# Editing a minibinder against ketosteroid isomerase

The target was ketosteroid isomerase.

Target sequence: MLNRKFVEEVFNFLCTDPQPFLERVSNNVHWTVKGTHKMAGEYNSKKDLVERAFAGIGRVLQEGKVMMKIKRILVDGDYAVAEMESICTALNGRRYNNTYCWIVKFENGLITEGTAYVDSALVQQILDENL

Starting minibinder: SNEKYEKMRKAIKKLREGELTPSQRKAVDIILEAVEEGDEDIEEAAKGLPPRDLRFIFFYVNLL

Here is the predicted structure of the unmutated complex.
């Protein structure tokens, strides 16, 4: 049912700009960020996700936004798994080459649920060093 | 228009509520003051602010 090529197109937006990716996210998305860093937790809407997650990390990056390199896409039913690496530099010059695994559910062409796994240590480190 | 400025004001306020670098906080405060004063030219208020701070602020304002 879920088309692999469509999923790849959606995630490939993150390589340059999160805005087109976010157009494929439901306004009422349920998003969970795993880990022990200060950005971990539940996000109850797309606006919440943008405010607390995307802008949360973007504020300490020289690029102003996280840009990703897609490593692997897996699709099973309505779910997709995206393994990614960030290719970014923090404001203080520290490389922010983190590793991500996002598991998302699509409904009617939109992401309605997501779970993000990330190396907590590096997230917390760049936040502590640059805020 | 009043609707456009109100939407921008709300977005900037949300961004201000988060943690910011000292440079970002100063830039956000200046831009928010201009927006709250009505039809003040936001481009003029942003004049001289660091381009990196402006890029961050306006990128996320457009997303919020």
């Amino acid at each position: 049912m879920l088309n692999r090529k469509f999923v790849e197109e959606v995630f490939n937006f993150l390589c340059t700009d999160p805005q087109p990716f976010l157009e494929r996210v439901s306004n009422n998305v349920h998003w969970t960020v795993k880990g022990t860093h200060k950005m971990a937790g539940e996000y109850n809407s797309k606006k919440d996700l943008v405010e607390r997650a995307f802008a949360g990390i973007g504020r300490v990056l020289q690029e102003g936004k996280v840009m990703m390199k897609i490593k692997r896409i897996l699709v099973d039913g309505d779910y997709a798994v995206a393994e990614m690496e960030s290719i970014c530099t923090a404001l203080n010059g520290r490389r922010y080459n983190n590793t991500y695994c996002w598991i998302v559910k699509f409904e009617n062409g939109l992401i309605t649920e997501g779970t993000a796994y990330v190396d907590s240590a590096l997230v917390q480190q760049i936040l502590d060093e640059n805020l | 228009s009043n609707e456009k400025y109100e939407k921008m004001r709300k977005a900037i306020k949300k961004l201000r509520e988060g943690e910011l670098t000292p440079s970002q906080r100063k830039a956000v405060d200046i831009i928010l003051e201009a927006v709250e004063e009505g039809d003040e030219d936001i481009e003029e208020a942003a004049k001289g602010l660091p381009p990196r701070d402006l890029r961050f602020i306006f990128f996320y304002v457009n997303l919020l």

All structures and binding changes described here were computed predictions, not laboratory observations.

## Round 1

G18R, L20I and Q24L were tried together. The binder's loop residues G18 and L20 grazed target R59, while its helix 2 residue Q24 lay against R59 and hydrogen-bonded to its backbone.

Predicted binding was weaker, with no reliable placement of the binder. Leucine cannot make glutamine's side-chain hydrogen bond, though any of the three edits could have been responsible.

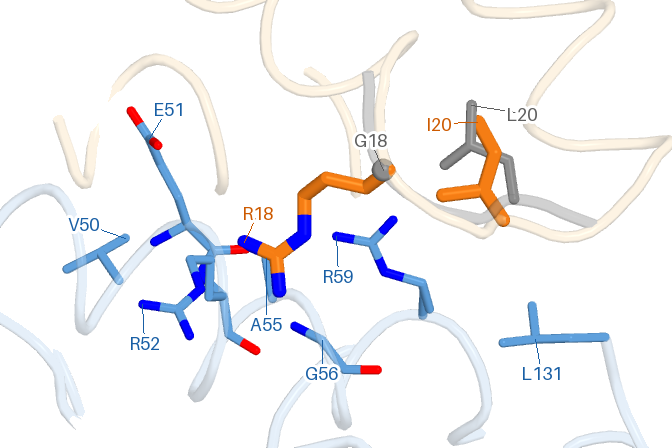
G18R and L20I, overlaid on the earlier pose near target E51, A55, R59 and L131, with old side chains gray, new ones orange and target residues blue. These views use one predicted model apiece and draw its polar contacts as dashes; only those that persist from model to model count as bonds in the text.

## Round 2

The edits were K14R, F56L and L63H. In the binder's helix 1, K14 rested on target E51. In helix 4, F56 covered target A55, G58 and R59, and L63 met target Q19, L22 and V50.

This variant came out behind in the prediction, its binding mode uncertain. A smaller side chain at 56 and a more polar one at 63 may have weakened two nonpolar contacts.

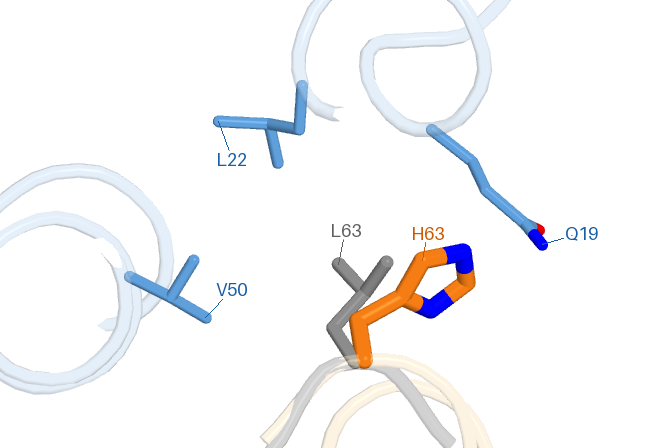
L63H, overlaid on the earlier pose beside target Q19, L22 and V50.

## Round 3

G18Y alone replaced the binder's loop glycine at the edge of target R59.

Modelled binding weakened, and no dependable complex emerged. The loop may have needed glycine's backbone freedom or lacked room for a large side chain, either of which would also fit G18R.

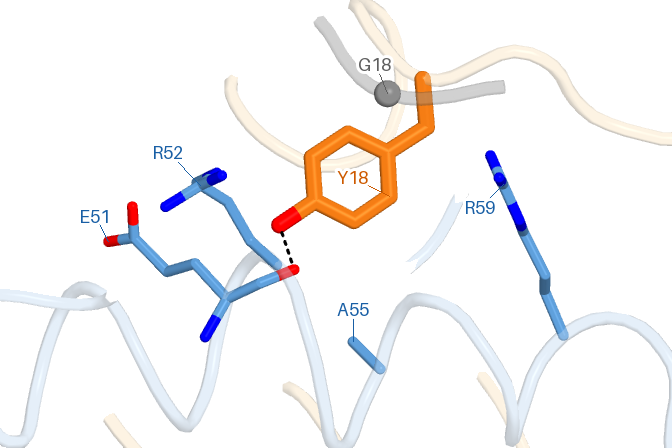
G18Y near target E51, R52, A55 and R59.

## Round 4

L15A accompanied R55K. Binder L15, in helix 1, only brushed target A55 and R59, while binder R55, in helix 4, hydrogen-bonded to the backbone of target Q62.

The pair fell behind in the prediction and could not be placed with confidence. Lysine kept the charge but perhaps lacked arginine's reach, and alanine may have loosened the binder's own packing.

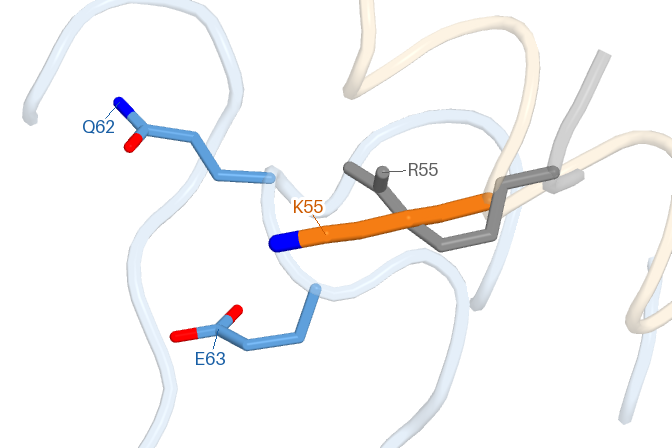
R55K beside target Q62 and E63.

## Round 5

K14T shortened the binder lysine that leaned on target E51.

Predicted binding was essentially unchanged, so the starting sequence remained the best design so far. Threonine still touched E51, although binder L64 lost a backbone hydrogen bond to target K47. A long, positive side chain seemed unnecessary here.

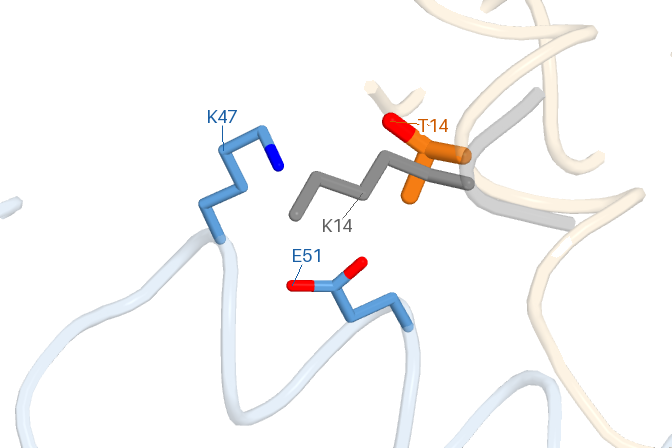
K14T with target K47 and E51.

## Round 6

L20Y, Y60V and L63I came next. Binder L20 skimmed target R59 and L131, and L63 sat against target Q19, L22 and V50. Binder Y60, in helix 4, contacted target F54 and A55 and hydrogen-bonded to the backbones of F54 and G64.

The prediction gave weaker binding and no trustworthy pose. Valine removed both ring and hydroxyl, and two beta-branched residues may have destabilized the helix.

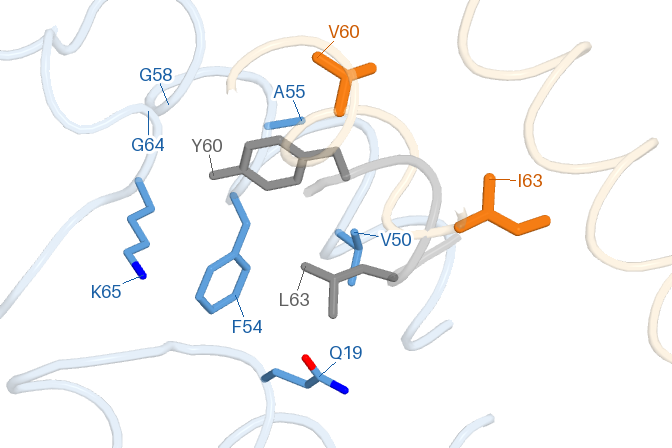
Y60V and L63I, overlaid on the earlier pose near target Q19, V50, F54 and A55.

## Round 7

R52Q was paired with L64Y. Binder R52, in helix 4, lay against target Q62 and L91. The binder's terminal L64 touched target V50 and E51, its backbone hydrogen-bonded to K47.

The variant came out far ahead in the prediction and became the best design so far. Q52 kept arginine's contacts, while Y64 only grazed target K47 and E51. Binder R55, F56 and F59 gained contacts with target E63, G64 and F54, respectively, and binder Y60 left F54. Helix 4 may have settled differently, but the edited residues' own contacts did not explain the gain.

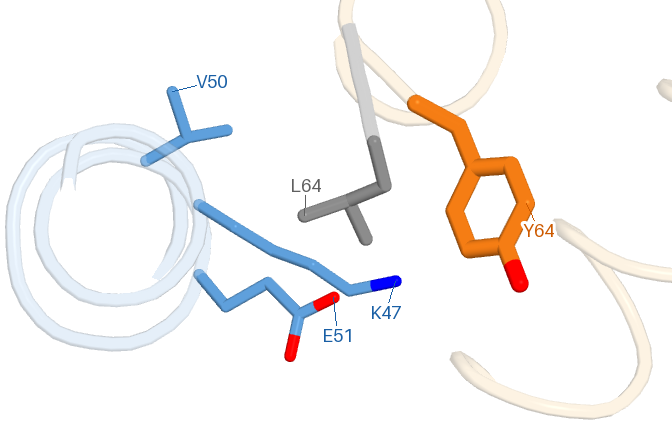
L64Y near target K47, V50 and E51.

## Round 8

The edits were E19Y and Q52E. The binder's loop residue E19 touched target L131 and made a backbone hydrogen bond to target R59. Binder Q52 rested on target Q62 and L91.

Predicted binding was much weaker, and the pose was unresolved. Removing an acid near target K38 and R59 may have hurt, as may adding one beside nonpolar L91.

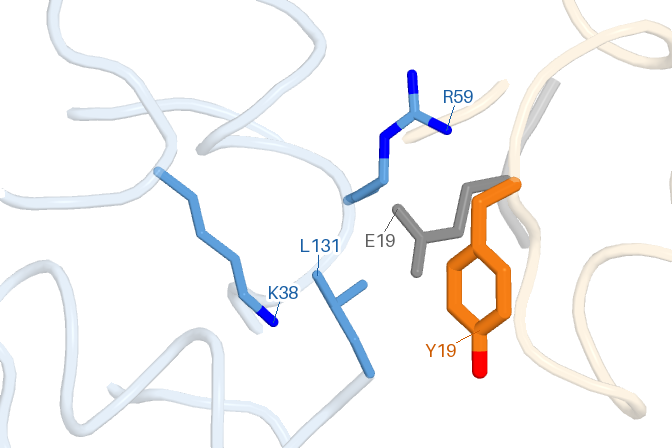
E19Y near target K38, R59 and L131.

## Round 9

Y60R and L63Y changed the binder residues that covered target E51 and A55, and target Q19, L22 and V50, respectively.

The design dropped far behind in the prediction, without a credible pose. Arginine might have paired with E51, but charge probably suited the surface at A55 poorly. Tyrosine's part could not be separated.

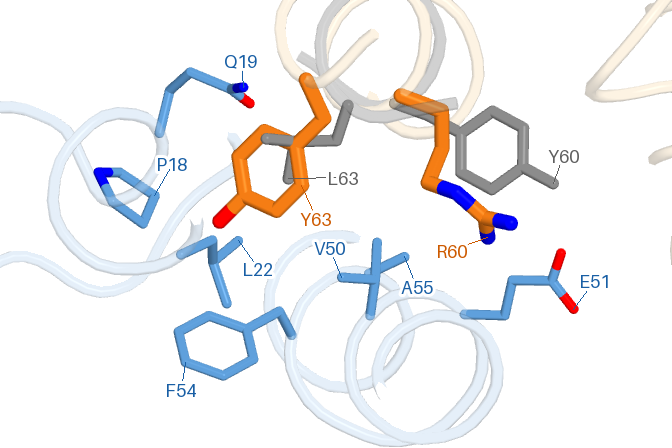
L63Y and Y60R among target P18, L22, V50, E51, F54 and A55.

## Round 10

R55E was combined with Y60V. Binder R55 bonded to the backbone of target Q62 and touched E63, while binder Y60 lay on target E51 and A55.

Computed binding weakened sharply, leaving the placement uncertain. Glutamate could not donate that hydrogen bond and may have been repelled by E63, and valine again removed a ring.

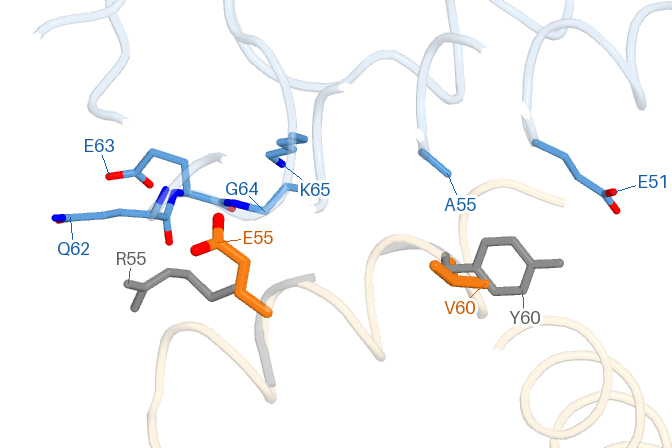
R55E and Y60V, overlaid on the earlier pose near target E51, A55, Q62 and E63.

## Round 11

F56H and F59Q replaced two phenylalanines in helix 4. Binder F56 covered target A55, G58, R59 and G64, and binder F59 met target P18, F54, G64 and K65.

Predicted binding was far weaker, with no reliable complex. Making both positions polar at once perhaps sacrificed too much nonpolar contact.

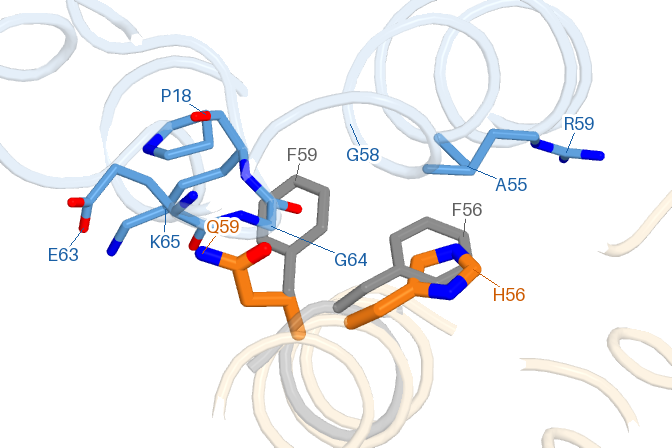
F59Q and F56H, overlaid on the earlier pose near target P18, A55, G58, R59 and K65.

## Round 12

This round joined Q52E, F59Q and N62Q. Binder Q52 touched target Q62 and L91, binder F59 lay among target P18, F54, G64 and K65, and binder N62, in helix 4, barely reached target Q19.

The trio came out far behind in the prediction, and no pose was convincing. Q52E and F59Q had each appeared in an earlier setback, making both suspect, though neither was tested alone.

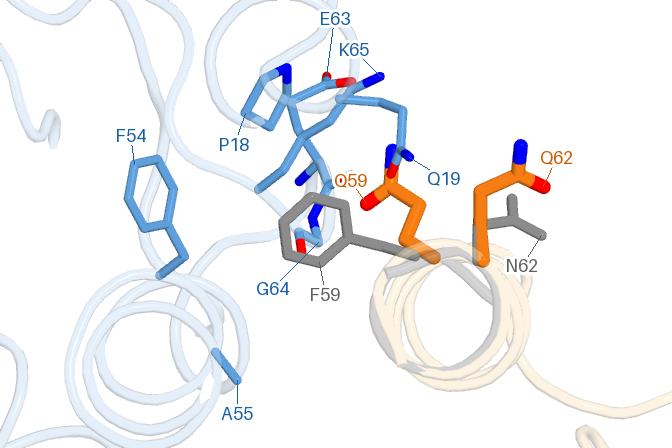
F59Q and N62Q, overlaid on the earlier pose near target P18, Q19, F54 and K65.

## Round 13

F59N alone replaced the binder ring that contacted target P18, F54, G64 and K65.

Predicted binding was stronger, making this the best design so far. N59 hydrogen-bonded to the backbone of target E63 and still touched K65. Binder N62 gained a hydrogen bond to target D17, and binder L63 reached target P18. A short amide apparently suited the target's exposed loop backbone. Glutamine may have been too long, or may have been undone by its accompanying edits.

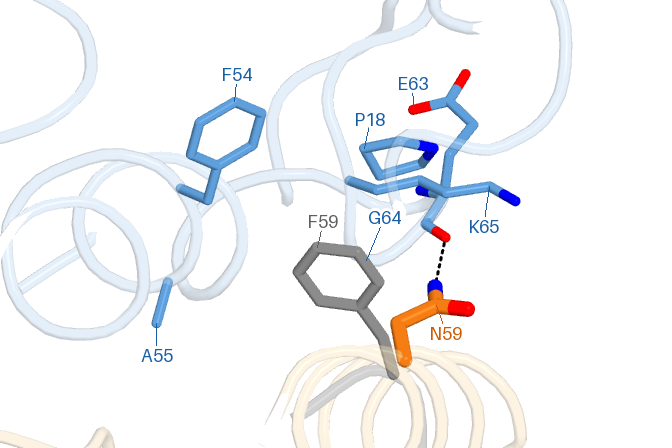
F59N with target P18, F54, E63, G64 and K65.

## Round 14

K14T, Y60F and L63W were made together. Binder K14 formed a salt bridge with target E51, binder Y60 rested on target E51 and A55, and binder L63 touched target P18, Q19, L22 and V50.

The combination came out ahead in the prediction and became the best design so far. T14 still touched E51, and F60 added target V50. W63 kept leucine's contacts, added target F54 and K65, and hydrogen-bonded to target D17, which binder N62 released. Binder N59 gained a bond to the backbone of target G64.

Tryptophan's broad ring and NH donor plausibly fitted this patch in a way histidine, isoleucine and tyrosine could not. Still, neither it nor Y60F was tested alone, and K14T had been neutral only in the starting design.

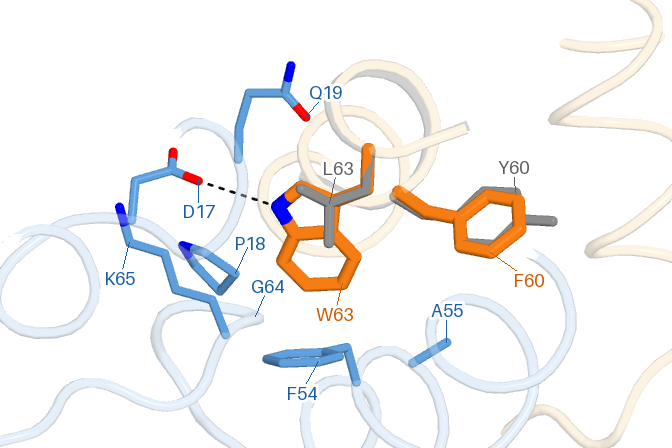
L63W and Y60F with target D17, P18, Q19, F54, A55 and K65.

## Round 15

The edits were Q24I, F56Y and F60Y. Binder Q24 bonded to the backbone of target R59, binder F56 covered target A55, G58, R59 and G64, and binder F60 met target V50, E51 and A55.

Modelled binding was much weaker. I24 touched R59 without the hydrogen bond. Y56 bonded to the backbone of A55, and Y60 bonded to E51 but left V50. The new bonds perhaps failed to repay the lost one and the cost of stripping water from two hydroxyls.

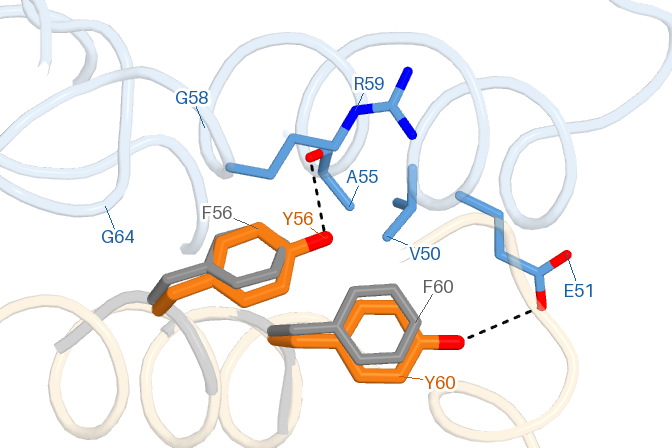
F56Y and F60Y near target V50, E51, A55, G58 and R59.

## Round 16

Q52R, F60W and W63M followed. Binder Q52 touched target L91, and binder F60 lay on target V50, E51 and A55. Binder W63 spanned target P18, Q19, L22, V50, F54 and K65 and bonded to D17.

The prediction put this variant far behind. R52 bonded to the backbone of L91, and W60 kept the same partners. M63 lost D17, Q19 and K65, although binder N62 regained D17. Binder N59 also lost its bond to target G64. Reduced coverage at 63 was one likely contributor.

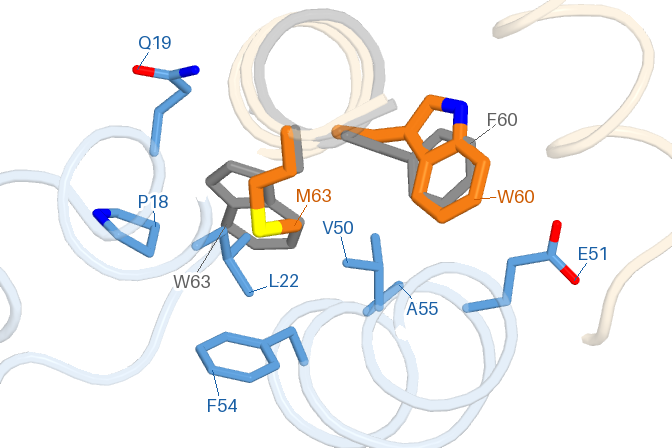
W63M and F60W among target P18, Q19, L22, V50, F54 and A55.

## Round 17

E19R, T21I and F56W were combined. Binder E19 formed salt bridges with target K38 and R59. The binder's loop residue T21 skirted target R59, L91, N130 and L131, and binder F56 covered target A55, G58, R59 and G64.

Predicted binding fell steeply. R19 placed positive charge beside K38 and R59, probably turning attraction into repulsion. I21 settled against L131, while W56 bonded to the backbone of A55 but lost G64.

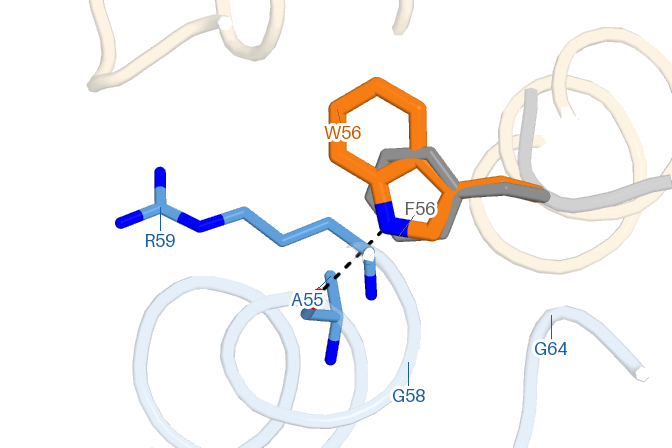
F56W beside target A55, G58, R59 and G64.

## Round 18

N62S shortened the binder asparagine resting on target Q19.

The prediction showed no real change, and the edit was not kept. Serine barely reached Q19, suggesting that this contact mattered little.

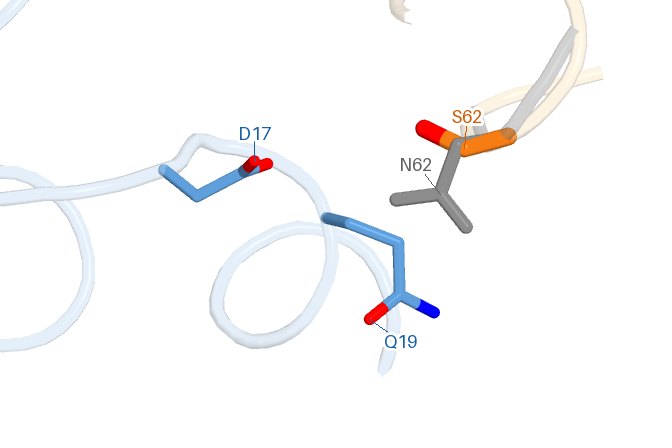
N62S near target D17 and Q19.

## What the predictions favor

The best design overall came from round 14 and carried K14T, R52Q, F59N, Y60F, L63W and L64Y. It came out far ahead of the start in the prediction, with a confidently modelled interface.

Final sequence: SNEKYEKMRKAIKTLREGELTPSQRKAVDIILEAVEEGDEDIEEAAKGLPPQDLRFIFNFVNWY

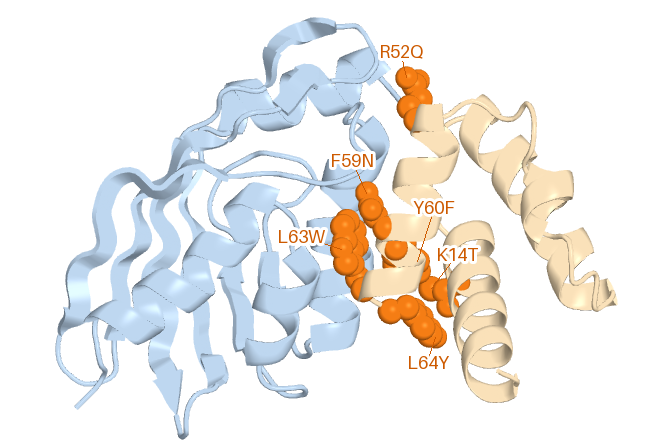
The final complex, with the target pale blue, the binder pale orange and side chains changed from the start as orange spheres.

The predictions favor an interface carried by the binder's helix 4. It holds phenylalanine at 56 against target A55, G58 and R59, phenylalanine at 60 against target V50, E51 and A55, and tryptophan at 63 over target P18, L22 and F54, with a hydrogen bond to D17. Hydrogen-bond donors meet the backbone of the target's Q62–G64 loop: arginine at binder 55, which also pairs with target E63, and asparagine at binder 59, the only gain traced to a single edit. Glutamine at 52 and tyrosine at 64 are favored as a pair.

Outside that helix, the predictions favor an acid at binder 19 facing target K38 and R59, glutamine at 24 for the backbone of R59, and glycine at 18. Binder positions 14 and 62 appear tolerant.

They disfavor bulk at binder 18, positive charge at 19, acids at 52 or 55, and replacing the aromatic residues finally held at 56, 60 and 63. Most of these warnings rest on combined edits, so they are less certain for any one position.